Researcher: The target is a DUF1311 domain-containing protein from Enterobacterales: MKKTTLSLLLFAAGHASAAPSLMQAWPSCDIKAQHDAKGETGGSIRDPLQAHISVRVNVLQADISNARKARHLTESQSEQLWRHADRIRKDTDGYVKQQGFLSAAERASYDRELDDITGKLCRAVK

The starting antibody Fv is: VH: QITLKESGPTLVKPTQTLTLTCTVSGFSLTSYHVHWIRQPPGKALEWLGVILGNGGTNYNAAFMSRLTITKDNSKNQVVLTMNNMDPVDTATYYCAREEKKKTAFDYWGQGTLVTVSS VL: DIQMTQSPSSLSASVGDRVTITCKASQDIPNRLAWYQQKPGKAPKLLIYDASKRHTGVPDRFSGSGYGTDFTFTISSLQPEDIATYFCQQYYSLPFTFGQGTKLEIK

Structure prediction before any mutation:
Amino acid sequence: MKKTTLSLLLFAAGHASAAPSLMQAWPSCDIKAQHDAKGETGGSIRDPLQAHISVRVNVLQADISNARKARHLTESQSEQLWRHADRIRKDTDGYVKQQGFLSAAERASYDRELDDITGKLCRAVK
Amino acid sequence: QITLKESGPTLVKPTQTLTLTCTVSGFSLTSYHVHWIRQPPGKALEWLGVILGNGGTNYNAAFMSRLTITKDNSKNQVVLTMNNMDPVDTATYYCAREEKKKTAFDYWGQGTLVTVSS
Amino acid sequence: DIQMTQSPSSLSASVGDRVTITCKASQDIPNRLAWYQQKPGKAPKLLIYDASKRHTGVPDRFSGSGYGTDFTFTISSLQPEDIATYFCQQYYSLPFTFGQGTKLEIK
């Protein structure tokens, strides 16, 4: 039974691949998933690409707040990152208010800017 | 009158850096997005990248490691810099304006043919 | 990346003929498609945007239709000055991508 027990332990060790990753603990750090994130339209969110940016900012701001609470960030660092993400939301809301949609170029540029903020967060929480 | 005009060298040697300038008139670079597109001889157009009115940039991943787009709003200039040129980069290079409602390209420069050869 | 497959690659028609060119996207792009005319040695000119809307100053004989992945461009009555290459472009997502073009010649 040692060989069968070892095989069962190897299966259990393979099952340990379900252990939380950095990205599971900090959802914003999963850049690929965040680029694919969809939000819902409704109220002041009238455009699908605006909705995408909004939900991504929500996830990032929640992670920033939690990282401060867990002492991964100073209050100053947390506020700087949080406000930067919030400016991105306000910019995209402004585009949609003025022109009725968020363009592909605008969405892509803000995704890269959000990636930059995320990089700072994810280095701090490692 | 809305115009865009590309200027820069027409012959570049392999490994050299290409710098092209798009000079615009009739609109503000703070209000419109300007794109760079190229067309190799006899081939389809290829999107290179964009600089937004607010200065944000995005690049085609195929060129991202060697491509930079900058601008000077007061000089009405958008600048493309492309490092490590190769003969396959021989093409006509265009700058174009993304329409005010952020749709298709309504105004294009005349284009400039850049040949990359020894 | 979203690939744009255009057909035919070339065609020859007579003045007055109805000409149809198609463009297929590899992914859904709602109505975010433009049609351009390009004459030799010249920059492209925008004809149709949002799949079906004519750009300012474009003659009524040029039209477009489609939504999703399948798009059609039509010249209702071909004129001598319409000799050019025509191509589609999607602007739904980056990178923007273009069809290979349809070279239109007049018999």

Modeller: All structures and effects discussed here come from computation, and none has been measured in an experiment.

Researcher: With each chain numbered sequentially, H: and L: marking the heavy and light chains and target residues unprefixed, what does H:K102→M do?

Modeller: Predicted affinity stays about the same, so the starting design remains the template. This CDR-H3 lysine only grazes the target's F101, and methionine does likewise. With so little contact, removing the charge seems to matter little.

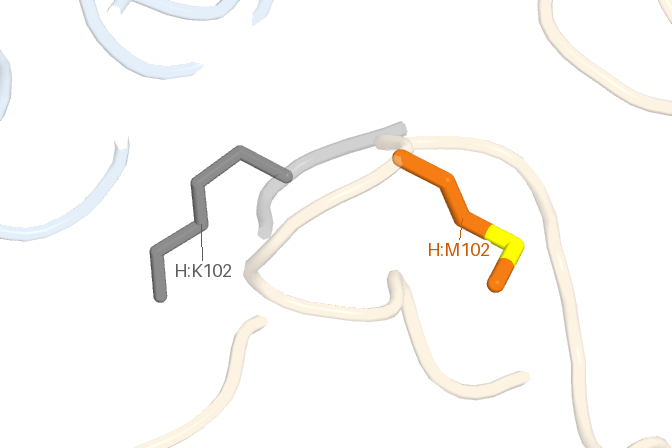
H:K102→M, with the old binder laid onto the new pose, the old side chain gray and the new one orange; target residues, blue in close-ups, are too distant to be drawn here. The close-ups each come from a single predicted structure, whose polar contacts are dashed; the discussion ignores those that don't recur across predictions.

Researcher: What about H:L52→Y, in CDR-H2?

Modeller: The predicted effect is negative, and leucine stays. It rests against A105 and S109 on a target helix, whereas the tyrosine design cannot be placed reliably on the target. A long, rigid ring may not fit so close to the helix.

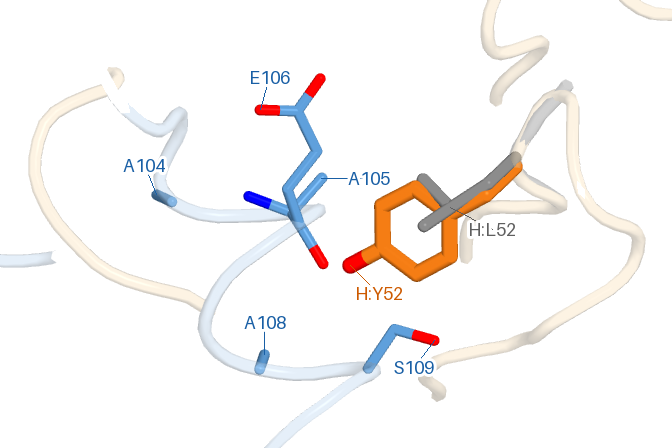
H:L52→Y laid onto the earlier design's pose, with target residues A104, A105, E106, A108 and S109.

Researcher: How does H:N58→F fare in the same loop?

Modeller: Predicted affinity rises sharply, and this design becomes the template. Asparagine lies against A108 alone, while phenylalanine covers A108, S109 and R112. The ring probably supplies a broad nonpolar face for the small helix residues and the hydrocarbon part of the arginine. Elsewhere, L:P30 gains contact with P48 and H:L52 loses contact with S109, so a shift in the fit may also contribute.

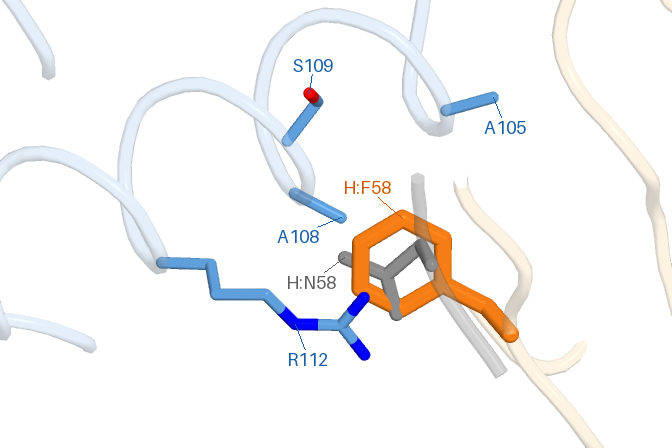
H:N58→F with target residues A105, A108, S109 and R112.

Researcher: What happens with H:H33→K/H:K100→L?

Modeller: The pair scores far below the template and is dropped. In CDR-H1, H:H33 lies against E106 and hydrogen-bonds to it, while H:K100 in CDR-H3 only brushes Q99 and F101. The new design has no dependable pose. Although lysine could in principle pair with a glutamate, it cannot reproduce the shape of histidine's ring. That makes the histidine the likelier loss, but this design does not separate the two changes.

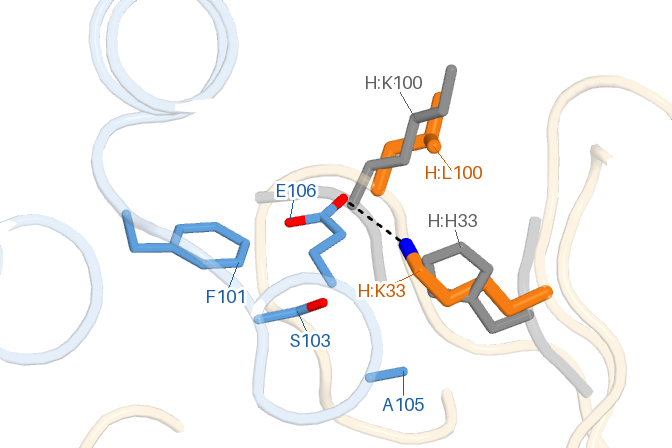
H:H33→K/H:K100→L with target residues F101, S103, A105 and E106.

Researcher: And H:K101→L/L:L94→I, with a change in each chain?

Modeller: Predicted affinity falls steeply, so neither is kept. In the template, H:K101 makes only glancing contact with Q99 and F101, and L:L94 in CDR-L3 sits against A104. The changed complex is too uncertain to show new contacts. Isoleucine branches nearer the backbone than leucine and might spoil a close fit at A104, though this result alone could reflect either change.

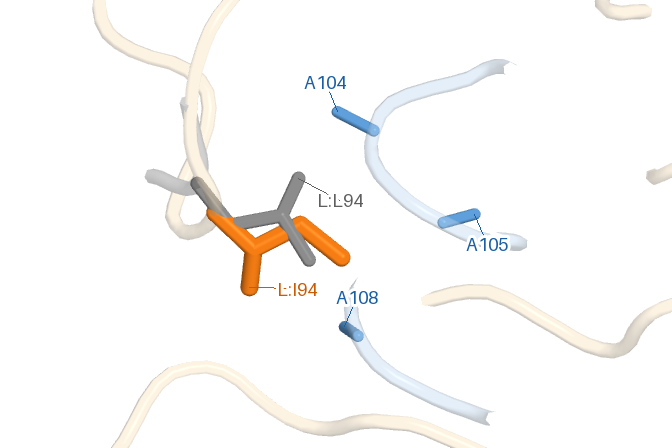
L:L94→I with target residues A104, A105 and A108.

Researcher: What does H:K100→G do?

Modeller: It scores level with the template, which stays as it is. Lysine skims Q99 and F101, and glycine retains only a faint contact with F101. The whole side chain appears dispensable, which fits the suspicion that H:H33 matters more in the earlier pair.

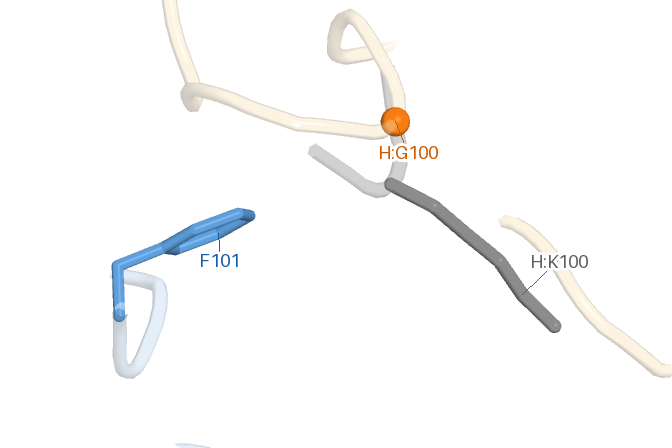
H:K100→G with target residue F101.

Researcher: What about H:K101→L by itself?

Modeller: The predicted effect is neutral, and the change is not adopted. Leucine settles against Q99, where lysine only brushes Q99 and F101, but the closer contact brings no evident benefit. Since it is harmless alone, the steep fall with H:K101→L/L:L94→I points to the isoleucine, either by itself or in combination.

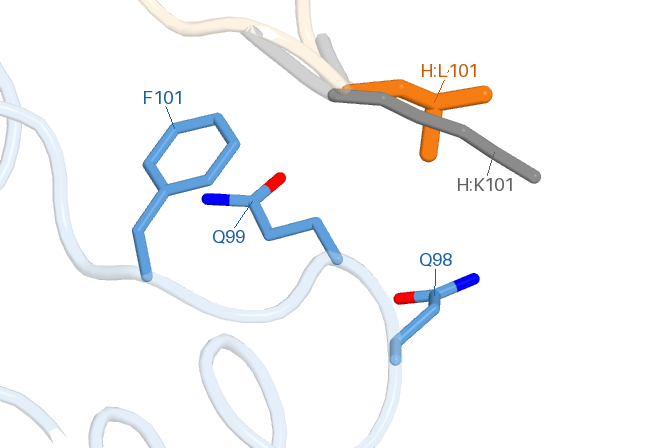
H:K101→L with target residues Q98, Q99 and F101.

Researcher: How does L:P30→Y, in CDR-L1, compare?

Modeller: It outperforms the template in silico and takes its place. Both proline and tyrosine lie against the target's P48, so no new partner explains the gain. Aromatic rings often stack well on proline, and tyrosine may simply make better use of the same contact. Removing a proline could also let the loop adjust.

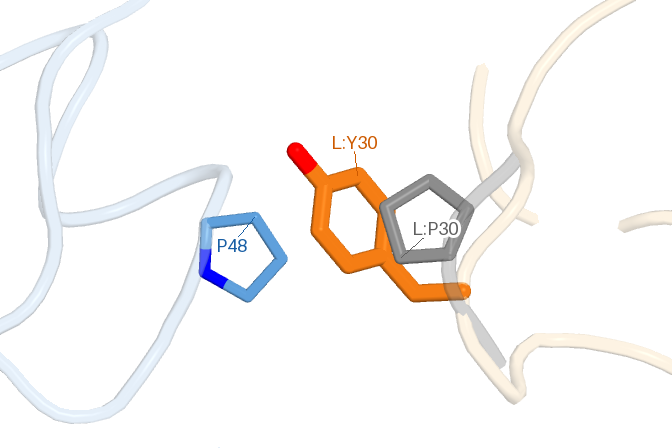
L:P30→Y with target residue P48.

Researcher: Back in CDR-H3, what comes of H:K100→N?

Modeller: Predicted affinity is essentially unchanged, and lysine is retained. Asparagine grazes Q99 and F101 just as lysine does. With glycine also tolerated, this position seems to need neither length nor positive charge.

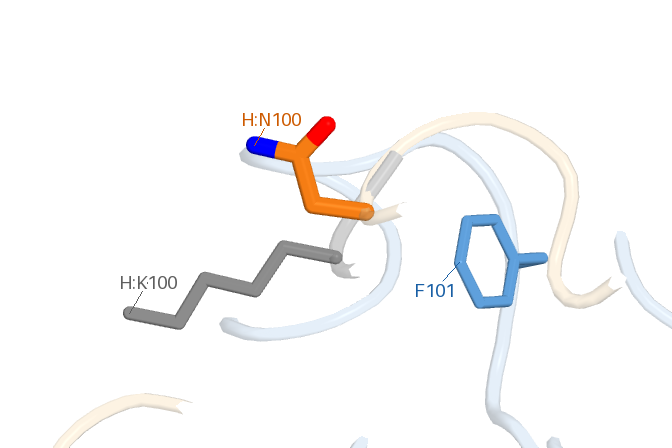
H:K100→N with target residue F101.

Researcher: What is the result of H:G56→D/H:T103→G?

Modeller: Predicted affinity is higher, and both changes enter the template. In CDR-H2, H:G56 has no stable contact, whereas aspartate hydrogen-bonds to S109, whose hydroxyl suits a carboxylate. In CDR-H3, H:T103 rests on F101 and S103, and glycine keeps only a light touch on F101.

Around them, H:N54 gains a hydrogen bond to S109, H:K101 closes onto Q99, and L:R32 comes to lie against F101. The aspartate may anchor its loop, or the glycine may make room for neighbours to approach. Neither change can take the credit alone.

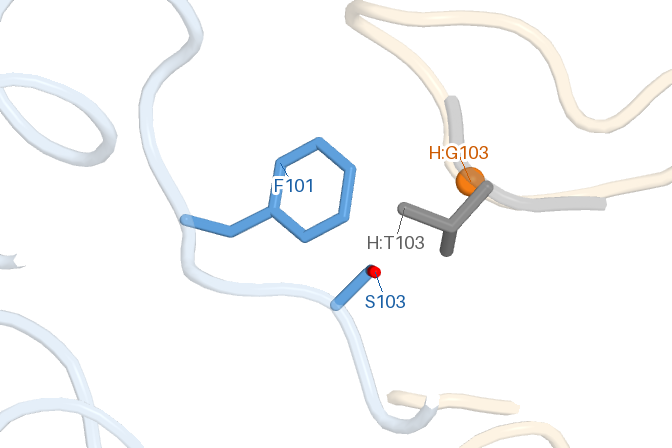
H:T103→G with target residues F101 and S103.

Researcher: And H:V50→M?

Modeller: This design underperforms in silico, so valine stays. In CDR-H2, valine hardly reaches A105, while methionine presses against it, and the hydrogen bond from H:N54 to S109 disappears. The longer side chain may nudge the helix out of its preferred position, so more contact need not mean a better fit.

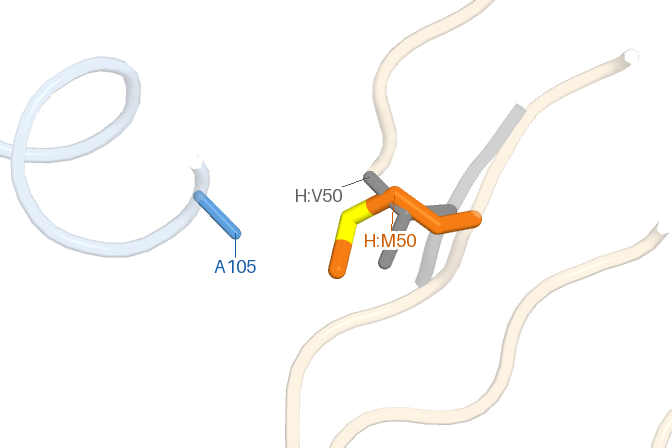
H:V50→M with target residue A105.

Researcher: What does L:Y91→W do in CDR-L3?

Modeller: It makes no clear difference to predicted affinity, and the template stands. Tyrosine lightly touches A104, whereas tryptophan lies against F101. Meanwhile L:R32 loses its contact with F101, and H:E98 no longer sits close to the similarly charged E106. Gains and losses may cancel, with one partner for F101 replacing another.

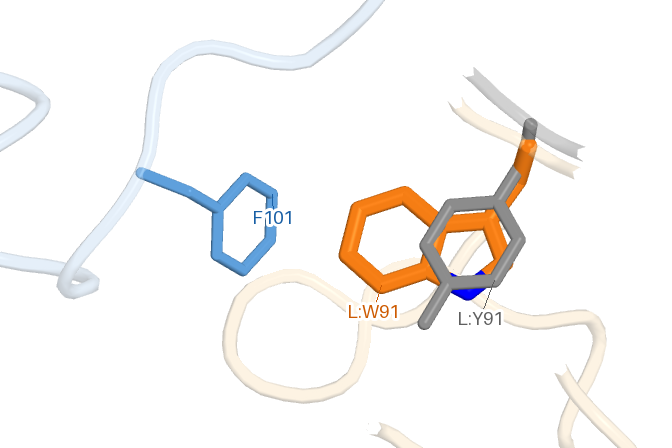
L:Y91→W with target residue F101.

Researcher: What if the acid in CDR-H2 is lengthened, with H:D56→E?

Modeller: The design scores on a par with the template, so aspartate remains. Glutamate keeps the hydrogen bond to S109, lies along S109 and R112, and forms a salt bridge with R112, while H:N54 loses its bond to S109. That loss, or the cost of ordering a longer side chain and stripping water from the charges, may offset the added contacts.

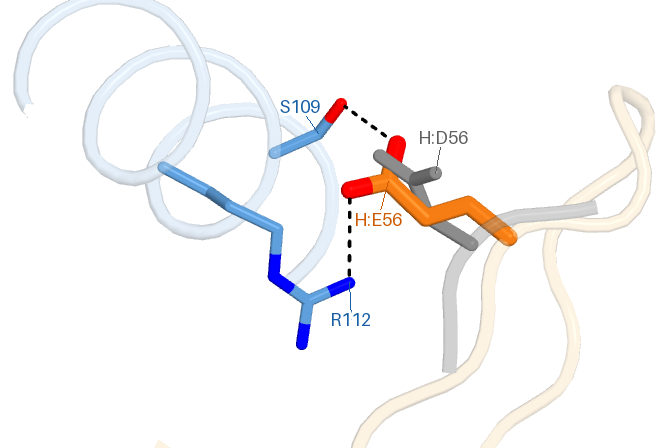
H:D56→E with target residues S109 and R112.

Researcher: How does H:L52→Y fare on the present template?

Modeller: Predicted affinity is much lower, and leucine is kept. Here it rests on A105, and tyrosine again leaves the complex without a trustworthy pose. A negative result in both backgrounds supports the inference that this site suits a compact aliphatic side chain better than a large ring with a polar tip.

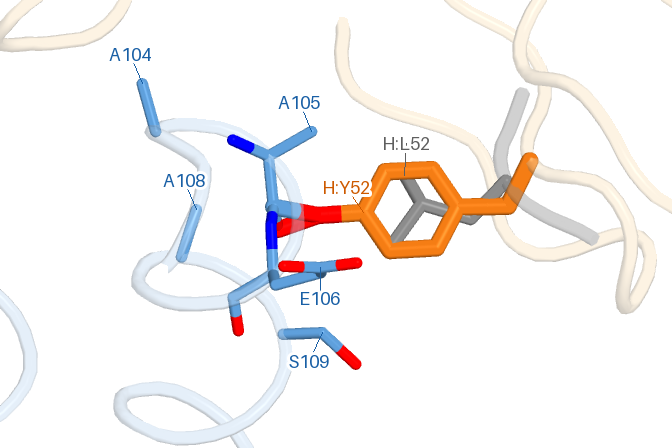
H:L52→Y with target residues A104, A105, E106, A108 and S109.

Researcher: What about L:R32→L, in CDR-L1?

Modeller: It scores below the template and is set aside. Arginine forms a salt bridge with D47 and lies against F101, both in target loops, while leucine makes no lasting contact. The H:N54 bond to S109 and the H:K101 contact with Q99 also go, as does the potentially repulsive approach of H:E98 to E106. Leucine presumably lacks both the reach and the charge that this site favors.

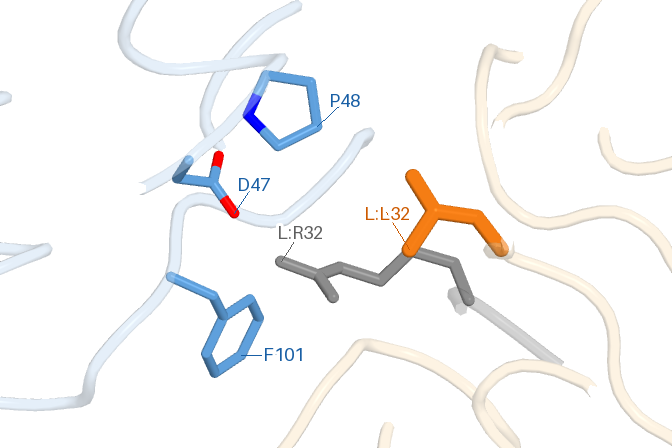
L:R32→L with target residues D47, P48 and F101.

Researcher: What follows from H:D56→Q?

Modeller: Predicted affinity holds about steady, and the template is unchanged. Glutamine hydrogen-bonds to R112 where aspartate bonds to S109, and H:N54 loses its own bond to S109. Aspartate, glutamate and glutamine all perform alike, which suggests that neither a negative charge here nor that H:N54 bond is essential.

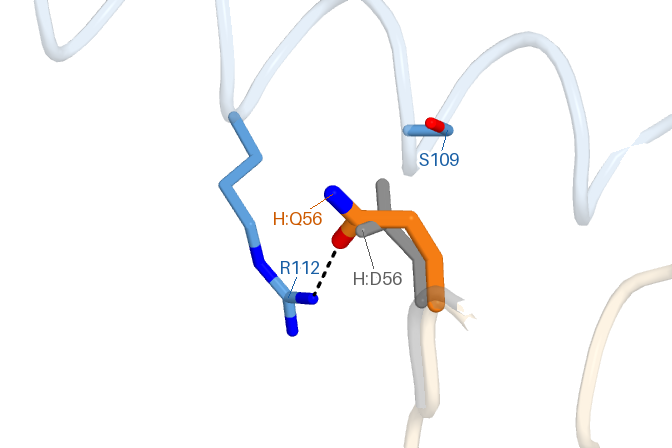
H:D56→Q with target residues S109 and R112.

Researcher: And L:L94→D?

Modeller: The predicted effect is strongly negative, so leucine stays. It sits against A104, and with aspartate no reliable arrangement of the complex emerges. An alanine methyl group offers a carboxylate nothing in exchange for lost water. Since isoleucine is also suspect here, the site probably depends on leucine's shape as well as its nonpolar character.

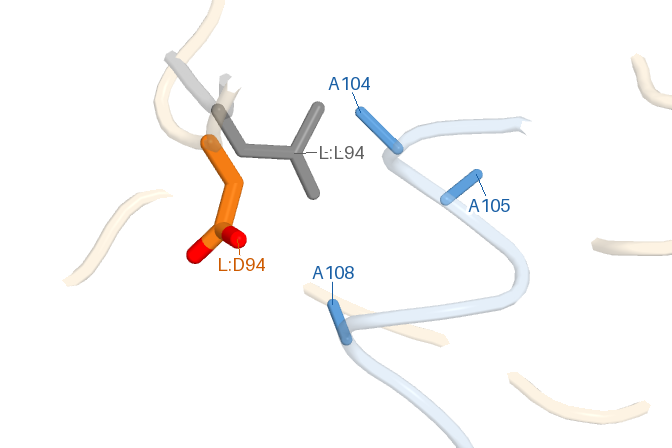
L:L94→D with target residues A104, A105 and A108.

Researcher: Which design is the best overall?

Modeller: It is the template carrying H:N58→F, L:P30→Y and H:G56→D/H:T103→G. Its predicted affinity is far higher than that of the starting design, and its interface is modelled with confidence. Its sequence is: VH: QITLKESGPTLVKPTQTLTLTCTVSGFSLTSYHVHWIRQPPGKALEWLGVILGNGDTFYNAAFMSRLTITKDNSKNQVVLTMNNMDPVDTATYYCAREEKKKGAFDYWGQGTLVTVSS VL: DIQMTQSPSSLSASVGDRVTITCKASQDIYNRLAWYQQKPGKAPKLLIYDASKRHTGVPDRFSGSGYGTDFTFTISSLQPEDIATYFCQQYYSLPFTFGQGTKLEIK

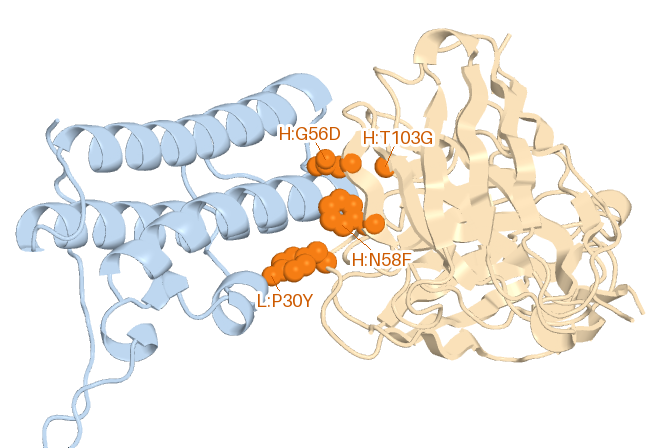
The whole final complex, with the target pale blue, the binder pale orange and the side chains that differ from the start shown as orange spheres.

Researcher: What does this target want from a binder?

Modeller: The predictions favor well-fitted nonpolar side chains along the helix from A104 to R112. Phenylalanine at H:58, spanning A108, S109 and R112, gives the largest predicted gain. Leucine at H:52 meets A105, and leucine at L:94 joins L:F96 against A104. At a second patch, they favor tyrosine at L:30 against P48, beside L:Y92 on P48 and L49.

Among the polar contacts, they favor arginine at L:32, reaching D47 and F101, and probably histidine at H:33 for E106, although that is only changed in a pair. A hydrogen-bonding side chain at H:56, near S109 and R112, is favored together with glycine at H:103.

The predictions argue against tyrosine at H:52, methionine at H:50, leucine at L:32, and aspartate or probably isoleucine at L:94. The single changes at H:100 to H:102 and at L:91 are tolerated but bring no predicted gain. Added bulk is favored over A108 to R112 and at P48, while beside A104 and A105 the predictions favor keeping the existing aliphatic shapes.